The target is cobalamin adenosyltransferase from bacteria.

Target sequence: MQTAVTQKSISRQASYEACLFAIQKAEQLNININVSVADNKGLEMAFLRMENSFIHSIDIAKDKAYTSASFGFPTQQWSTIFKSMPHLEQGFSNRGRLIPFGGGMPIFENGIKIGAIGISGGTEEEDIICAKYAIEKIGLE

Starting minibinder sequence: SWETYEGRREGALNIMRFMADGPNSILNGYTEEEAEEIARKLVEIFPLTEEDLEELLEIVKKHYQ

The predicted pose of the binder on its target:
């Protein structure tokens, strides 16, 4: 009987680099963000705050990373789900930590989810752009 | 990528597990028939297989036992 399993999760170094690249993109877009990177189980690995970011976006960024680590798809996908089943939105809004709009993205290496990134502080589209850029710049998908 | 078949399958399963979880589960607000329809819509949204639908329906079945 196998009593334990090996699981693959994002390293501290890649988590820090993803945060730095997200902020690099945010500076190019002239926005102020909070960025969080979580491991494959949604535990926070790195967080970075731009000095002028909106304070409420701190927990939103963390919860976007958590949500996408948990479900395994980008947080904007929730819009498609609720458009198809609008009666679900109320029930989901009563749960904690679920962020159902874009800016959270899972991070994959060779088809394996190893973590997730969450971005908050710009528009939804700007947050998604920062997340995609950060993942691409660390050489992942 | 999350858009692989395996990523889509796990995403849909995680949604149903989330809905079924706990004494104040989201599924408590729905009939079994409504929950089955939710499972069918997830298969459409994430494009999945009939076998994946059966797996989602098993989660529903266990919740309403």
């Amino acid at each position: 009987m196998q009593t334990a399993v090996t699981q693959k999760s994002i390293s501290r170094q890649a988590s820090y680099e993803a945060c730095l690249f997200a902020i690099q993109k945010a500076e190019q877009l002239n926005i102020n963000i909070n960025v969080s990177v979580a491991d494959n189980k949604g535990l926070e690995m790195a967080f970075l705050r731009m000095e002028n970011s909106f304070i409420h976006s701190i927990d939103i960024a963390k919860d976007k990373a958590y949500t996408s680590a948990s479900f395994g798809f980008p947080t904007q996908q929730w819009s498609t789900i609720f458009k198809s089943m609008p009666h679900l939105e109320q029930g989901f809004s009563n749960r904690g930590r679920l962020i159902p709009f874009g800016g959270g993205m899972p991070i994959f290496e060779n088809g394996i989810k190893i973590g997730a990134i969450g971005i908050s502080g710009g528009t939804e589209e700007e947050d998604i752009i920062c997340a995609k850029y950060a993942i691409e710049k660390i050489g992942l998908e | 990528s999350w858009e692989t078949y395996e990523g889509r399958r796990e995403g849909a399963l995680n949604i149903m597990r989330f809905m079924a979880d706990g004494p104040n589960s989201i599924l408590n607000g729905y009939t079994e028939e409504e929950a089955e329809e939710i499972a069918r819509k997830l298969v459409e949204i994430f494009p999945l297989t009939e076998e994946d639908l059966e797996e989602l329906l098993e989660i529903v079945k266990k919740h309403y036992q």

Every structure and binding effect described here was computed rather than measured.

## Round 1: F46I

Phe46, on the binder's second helix, rested against the target's Phe73, Gln77 and Ile81. With the F46I swap, the predicted interaction suffered, and the variant could not be placed reliably on the target. Isoleucine is also hydrophobic, but it probably lacked the reach and flat face that let the ring span this patch. The starting design remained the current lead.

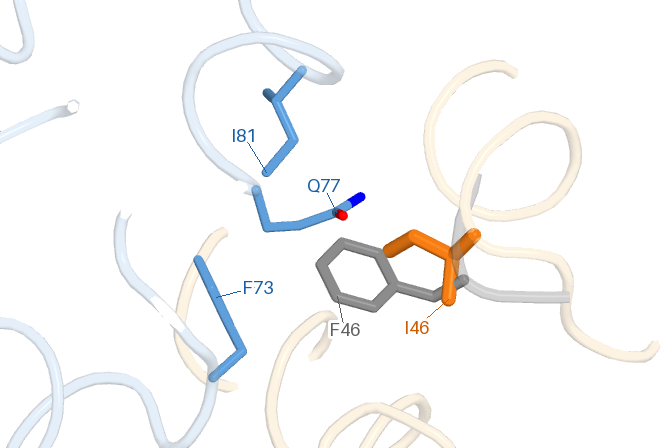
F46I is shown with the old side chain in gray, the new one in orange and the target's Phe73, Gln77 and Ile81 in blue. These views use one predicted model apiece and draw its polar contacts as dashes; the description keeps to bonds found in a majority of the models.

## Round 2: Y30F

The binder's loop residue Tyr30 lay against the target's His87 and Leu88 and hydrogen-bonded to the His87 backbone. Bearing Y30F, the binder was predicted to bind with about the same strength. Phenylalanine lost the hydrogen bond but kept the packing, suggesting that the ring was enough in this design. The swap was not kept.

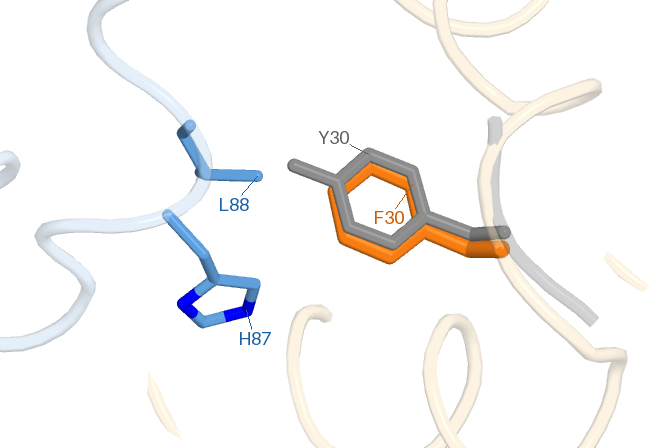
Y30F is shown beside the target's His87 and Leu88.

## Round 3: R9S, M19A and I26L

In the binder, Met19 touched the target's Leu88 and Phe92, Ile26 touched its Gly91 and Phe92, and Arg9 had no steady partner. Following R9S, M19A and I26L, predicted binding was reduced, and all three were dropped. No dependable complex emerged. Shortening one side chain and reshaping another may have loosened the fit around the target's Phe92, though no single swap could be blamed.

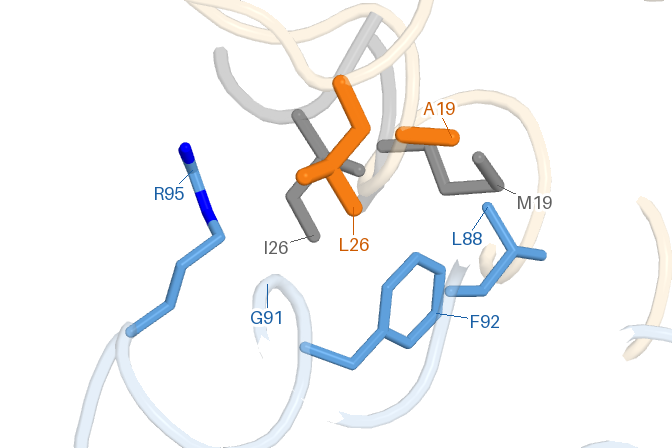
I26L and M19A appear with the target's Leu88, Gly91, Phe92 and Arg95.

## Round 4: D21E, I38M and L42M

The binder's Ile38 and Leu42 both met the target's Met85, with Ile38 also reaching its Leu88, while binder Asp21 grazed target Arg95. For D21E, I38M and L42M together, the computed verdict was unfavorable, and the current lead stood. The binding geometry became uncertain. Flexible methionines may have gripped less well than the branched residues they replaced, but their effect was not separated from that of D21E.

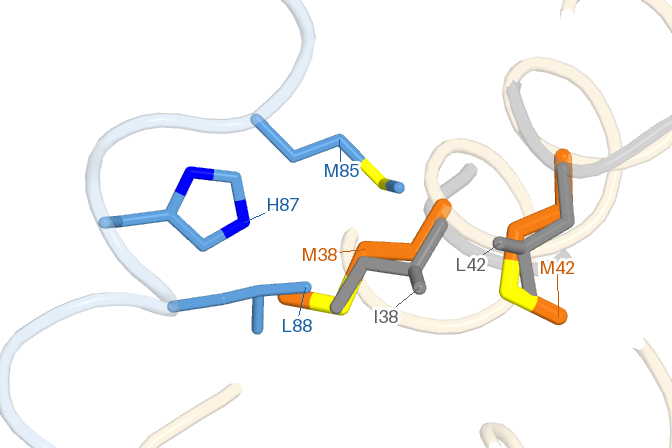
I38M and L42M are shown near the target's Met85, His87 and Leu88.

## Round 5: I15V

Ile15, on the binder's first helix, sat among the target's Phe71, Phe73, Trp78, Ile81 and Phe92. The predicted interaction benefited from I15V, and this variant became the current lead.

Valine, one carbon smaller, gave up Ile81 but kept the aromatic neighbors, and binder Asn14 gained a hydrogen bond to the backbone of target Phe71. The smaller side chain plausibly let the helix settle more comfortably against a tight pocket.

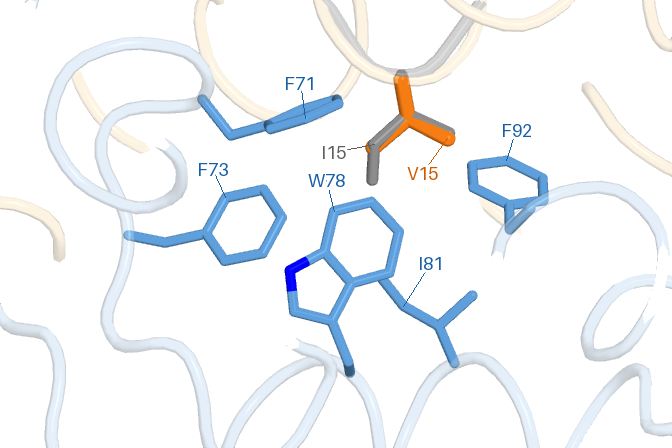
I15V is shown among the target's Phe71, Phe73, Trp78, Ile81 and Phe92.

## Round 6: Y30W and I45V

The binder's Tyr30 still held the target's His87 and Leu88, while its Ile45 leaned on target Ile81 and Ser84. Bearing Y30W and I45V, the binder was expected to bind less strongly, so neither was kept. Tryptophan preserved the packing without the hydrogen bond to His87, and valine only brushed the target's Gln77, Thr80, Ile81 and Ser84. Either loss could have contributed.

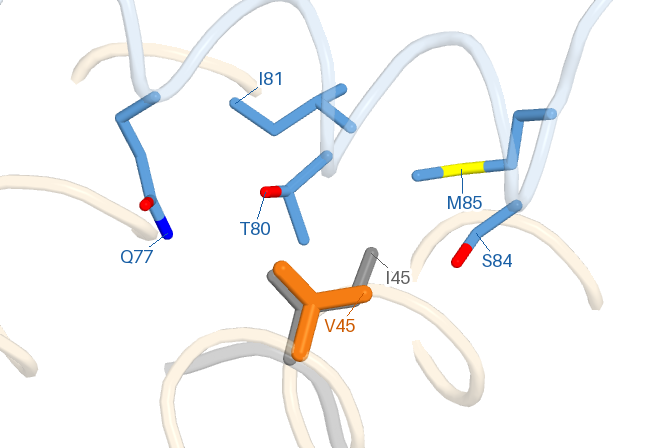
I45V appears with the target's Gln77, Thr80, Ile81, Ser84 and Met85.

## Round 7: T4R, Y5L and G7N

Near the binder's N-terminus, Thr4, Tyr5 and Gly7 made no lasting contact with the target. Following T4R, Y5L and G7N, modelled binding was enhanced, and all three entered the current lead.

Binder Arg4 now lay against target Gly111, while binder Asn7 touched target Phe108 and hydrogen-bonded to the Gly111 backbone. The binder's Leu5 found no partner, but its Ser1 backbone gained a hydrogen bond to target Glu141. Extending the interface along this edge probably helped, although the credit belongs to the group.

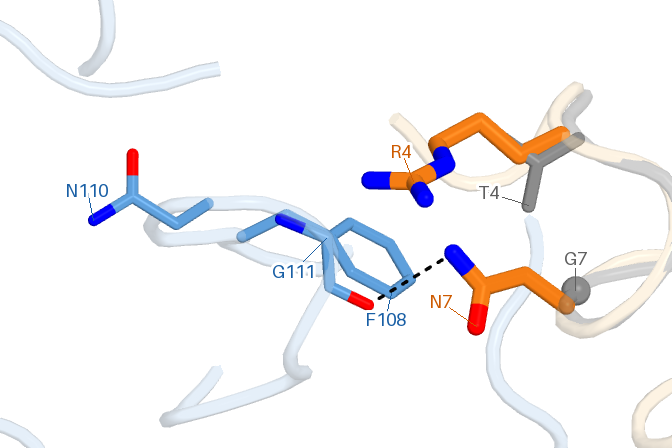
G7N and T4R are shown beside the target's Phe108, Asn110 and Gly111.

## Round 8: G11V, Y30Q and I45T

The binder's Gly11 skimmed target Phe71 and Phe73, its Tyr30 engaged target His87 and Leu88, and its Ile45 now touched target Thr80 and Ile81. The predicted verdict on G11V, Y30Q and I45T was strongly unfavorable, and they were discarded. No reliable complex was available to inspect. Valine may have crowded a close approach that glycine allowed, and the two polar replacements may have weakened hydrophobic packing.

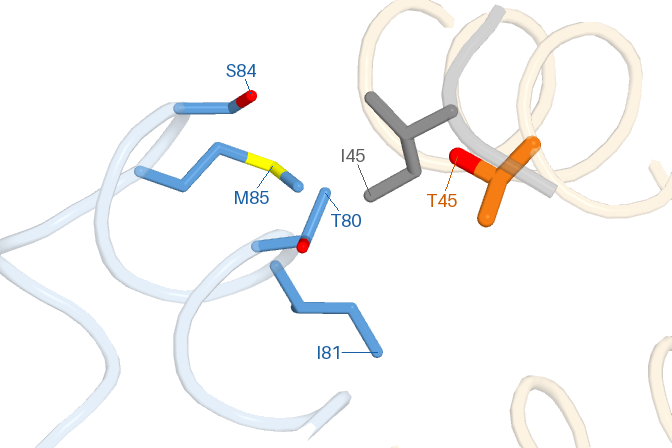
I45T is shown with the target's Thr80, Ile81, Ser84 and Met85.

## Round 9: N7E, V15I and I38A

Binder Asn7 contacted target Phe108 and Gly111, binder Val15 occupied the aromatic pocket, and binder Ile38 covered target Met85 and Leu88. With N7E, V15I and I38A, the computed interaction suffered greatly, leaving the current lead in place. The variant had no convincing position on the target. V15I undid an earlier gain, and the other swaps probably cost a hydrogen bond and some hydrophobic cover, in unknown shares.

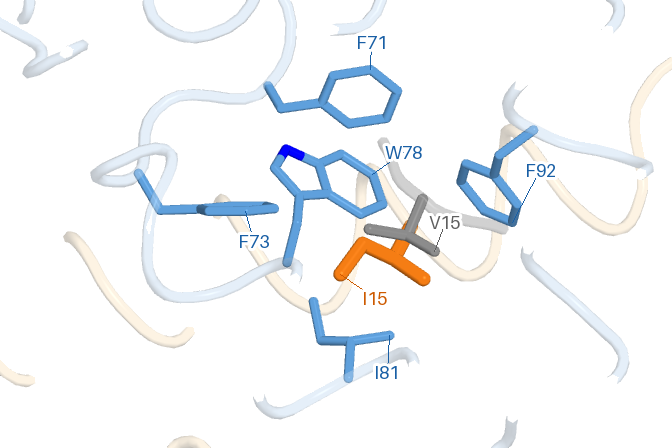
V15I appears among the target's Phe71, Phe73, Trp78, Ile81 and Phe92.

## Round 10: N24D, S25A and G29A

In the loop after the binder's first helix, Asn24 lightly touched the target's Arg95, while Ser25 and Gly29 had no stable contacts. Bearing N24D, S25A and G29A, the binder was predicted to bind more strongly and became the current lead.

Binder Asp24 formed a salt bridge with Arg95, while the backbone of binder Asp21 lost its hydrogen bond to that arginine. Neither alanine engaged the target. Charge pairing is a likely explanation, but the alanines could also have helped by shaping the loop.

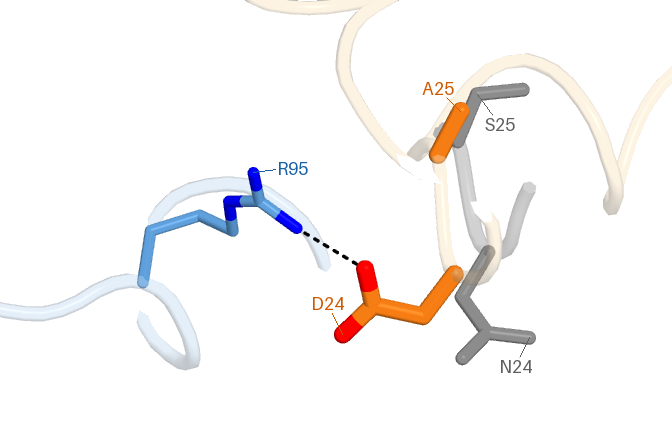
N24D and S25A are shown with the target's Arg95.

## Round 11: E10R, M19E and L42Q

The binder's Met19 lay on target Leu88 and Phe92, its Leu42 lay on target Met85, and its Glu10 had no regular partner. Following E10R, M19E and L42Q, predicted binding was sharply reduced, and the swaps were rejected. No trustworthy arrangement of the two proteins was found. Burying charged or polar groups against hydrophobic residues strips away their water without compensation, which may explain the loss, though E10R could not be cleared.

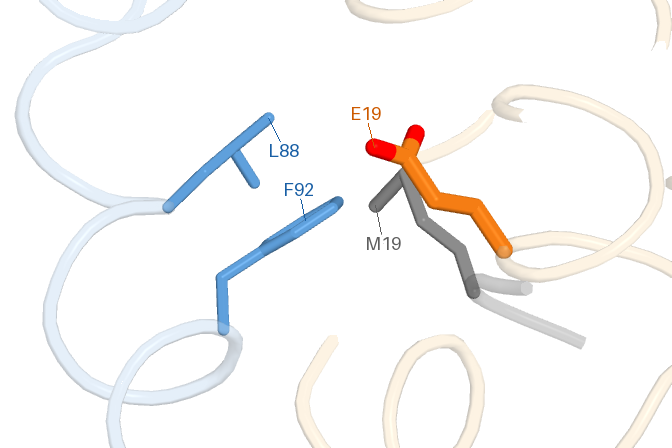
M19E is shown near the target's Leu88 and Phe92, with the variant laid onto the earlier design's pose.

## Round 12: N7T and Y30S

The binder's Asn7 and Tyr30 hydrogen-bonded to the target backbone at Gly111 and His87, respectively, and both also packed against the target. For N7T with Y30S, the modelled verdict was strongly unfavorable, and the current lead was retained. The new contacts could not be established. The shorter side chains may have failed to reach those backbone groups, and serine offered nothing like the ring's packing surface.

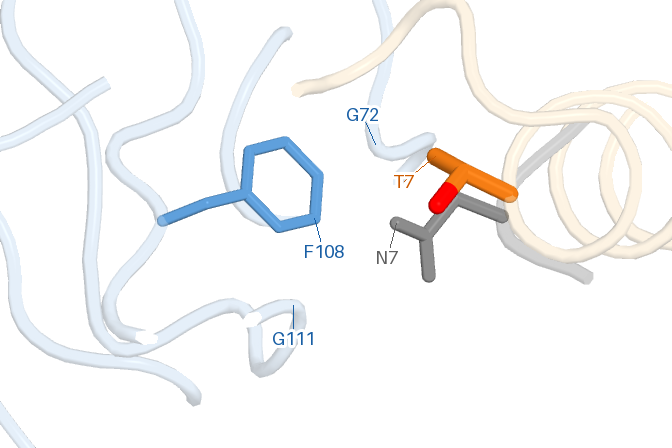
N7T appears beside the target's Gly72, Phe108 and Gly111.

## Round 13: E32R and E50Q

Glu32 and Glu50, on the binder's second and third helices, had no sustained contact with the target. The predicted interaction was essentially unaffected by E32R and E50Q, which were not adopted. Neither new residue engaged the target, although the backbone of binder Asp21 regained its hydrogen bond to target Arg95. Charge at these positions seemed to matter little.

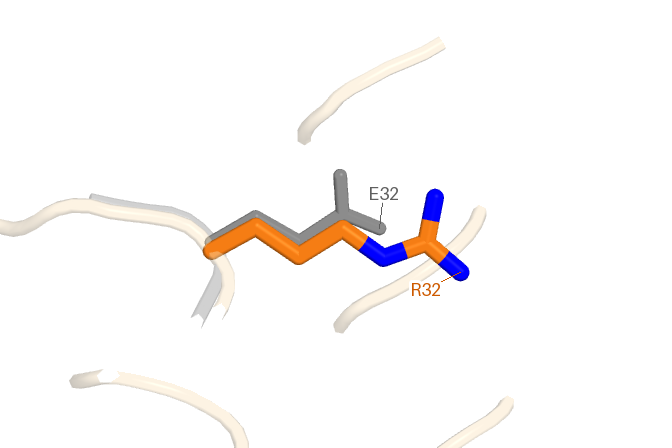
E32R is shown with no target residue close enough to be drawn.

## Round 14: Y30F

Y30F was tried again on the updated binder, whose Tyr30 still touched target His87 and Leu88 and bonded to the His87 backbone. Bearing this swap, the binder was predicted to bind less strongly, so tyrosine stayed.

As in round 2, phenylalanine kept the packing and lost the hydrogen bond. The contacts did not reveal why that mattered more now. A swap that looks neutral in one design can be costly in a later one.

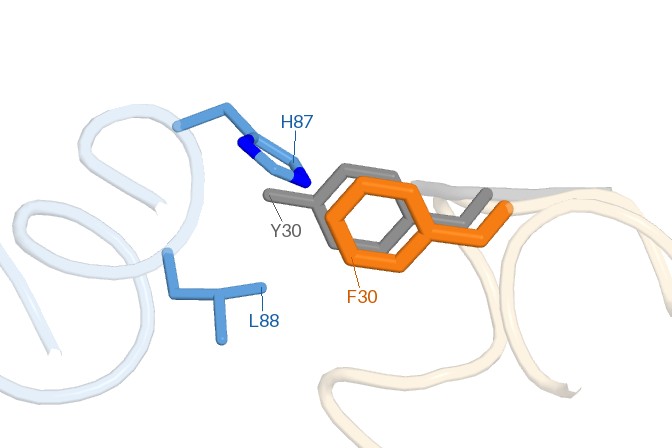
Y30F appears next to the target's His87 and Leu88.

## Round 15: D21E and I45W

Binder Asp21 made glancing contact with target Arg95, and binder Ile45 rested on target Thr80, Ile81 and Ser84. Following D21E and I45W, computed binding was greatly reduced, and both were dropped. The binder's placement was unresolved. Tryptophan may have been too bulky against the target helix, but D21E also featured in round 4 and was never tested alone.

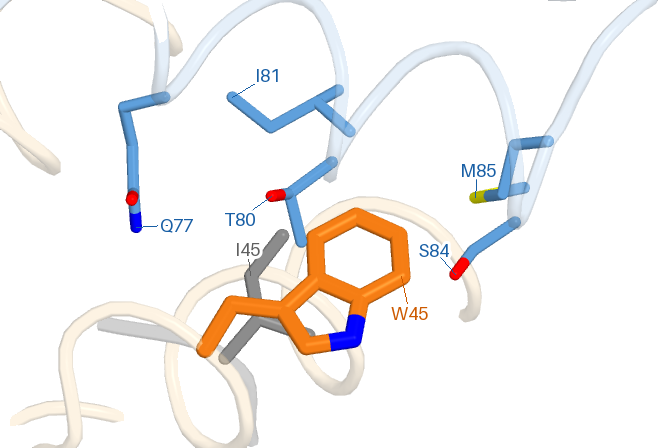
I45W is shown with the target's Gln77, Thr80, Ile81, Ser84 and Met85.

## Round 16: V15Y

The binder's Val15 nestled among the target's Phe71, Phe73, Trp78 and Phe92. The predicted verdict on V15Y was strongly unfavorable, and valine was kept. No credible complex was obtained, most likely because the pocket could not accommodate a large ring with a polar tip. Together with valine's advantage over isoleucine, this suggested that space was limited here.

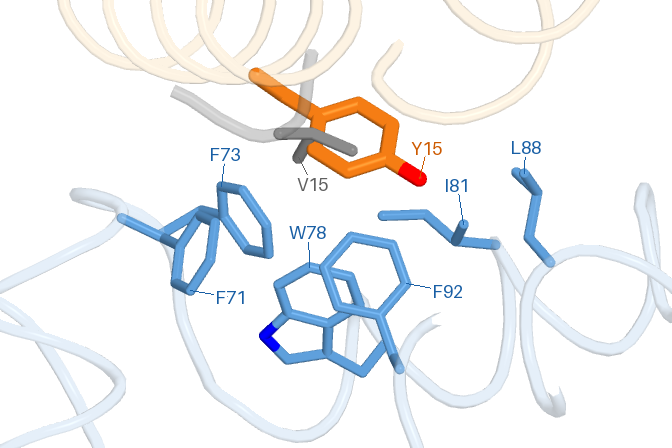
V15Y appears among the target's Phe71, Phe73, Trp78, Ile81, Leu88 and Phe92.

## Round 17: M19A, E32R and E50Q

The binder's Met19 touched target Leu88 and Phe92, while its Glu32 and Glu50 remained without steady partners. With M19A, E32R and E50Q, the modelled interaction was about the same, and the current lead did not change.

Alanine kept Phe92 but lost Leu88, and the backbone of binder Asp21 again bonded to target Arg95. Since the other two swaps had been neutral together, methionine's length appeared dispensable. That hinted at I26L or R9S as the trouble in round 3, though the design had changed since.

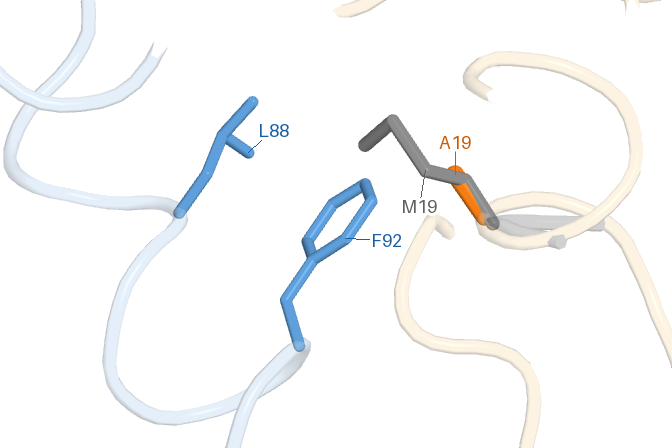
M19A is shown beside the target's Leu88 and Phe92.

## Round 18: P47K and H63F

Neither Pro47, in the loop after the binder's second helix, nor His63, on its third, contacted the target consistently. Bearing P47K and H63F, the binder was predicted to bind more strongly, and both joined the current lead.

The new residues also stayed off the interface. Binder Phe46 regained contact with target Gln77, binder Trp2 lost it, and binder Phe18 lost target Leu98. These shifts did not clearly explain the gain, which may have come indirectly through the binder's fold.

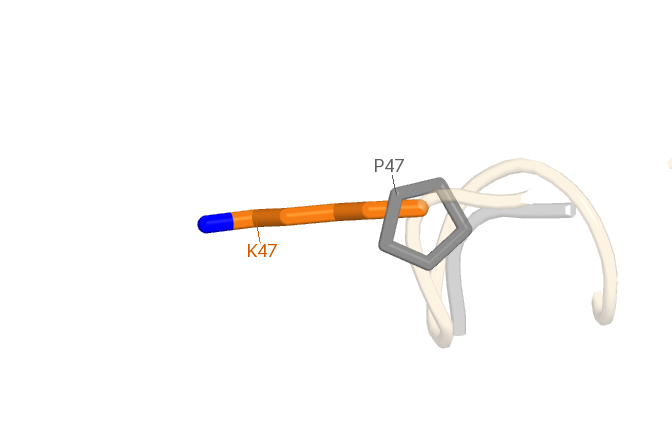
P47K is shown with no target residue near enough to be drawn.

## What the predictions favor

The best design came from round 18 and carried T4R, Y5L, G7N, I15V, N24D, S25A, G29A, P47K and H63F. It was predicted to bind far better than the start, with a confidently modelled interface.

Final sequence: SWERLENRREGALNVMRFMADGPDAILNAYTEEEAEEIARKLVEIFKLTEEDLEELLEIVKKFYQ

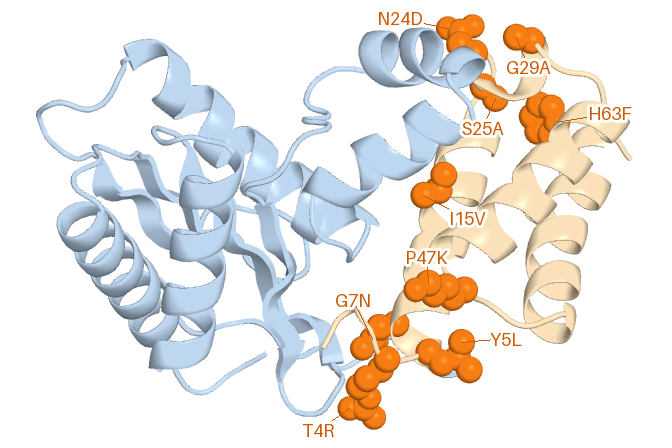
The whole final complex is shown with the target in pale blue, the binder in pale orange and the side chains that differ from the start as orange spheres.

The predictions favor a closely fitted hydrophobic center. Binder position 15 suits a small nonpolar residue, valine, among the target's Phe71, Phe73, Trp78 and Phe92. Binder position 46 suits phenylalanine, and position 30 suits tyrosine, which both packs on target His87 and bonds to its backbone. The binder's Phe18, Met19 and Ile26 surround target Phe92, with alanine apparently tolerated at 19. Branched hydrophobic residues at binder positions 38, 42 and 45 cover the target's Ile81, Met85 and Leu88, although these positions were only varied in combinations.

At the edges, the favored design places its Trp2 and Asn7 on target Phe108 and its Arg4 on target Gly111, while its Asn14 bonds to the backbone of target Phe71. An acidic loop residue suits target Arg95, whose salt bridge was with binder Asp24 in round 10 and binder Asp21 in the final model.

The predictions argue most directly against enlarging binder position 15, replacing the ring at 46 with isoleucine, or removing the hydroxyl at 30 in later designs. With less certainty, because the swaps came in groups, they also discourage added bulk at 11 or 45 and polar or charged side chains at 19, 42 and 45.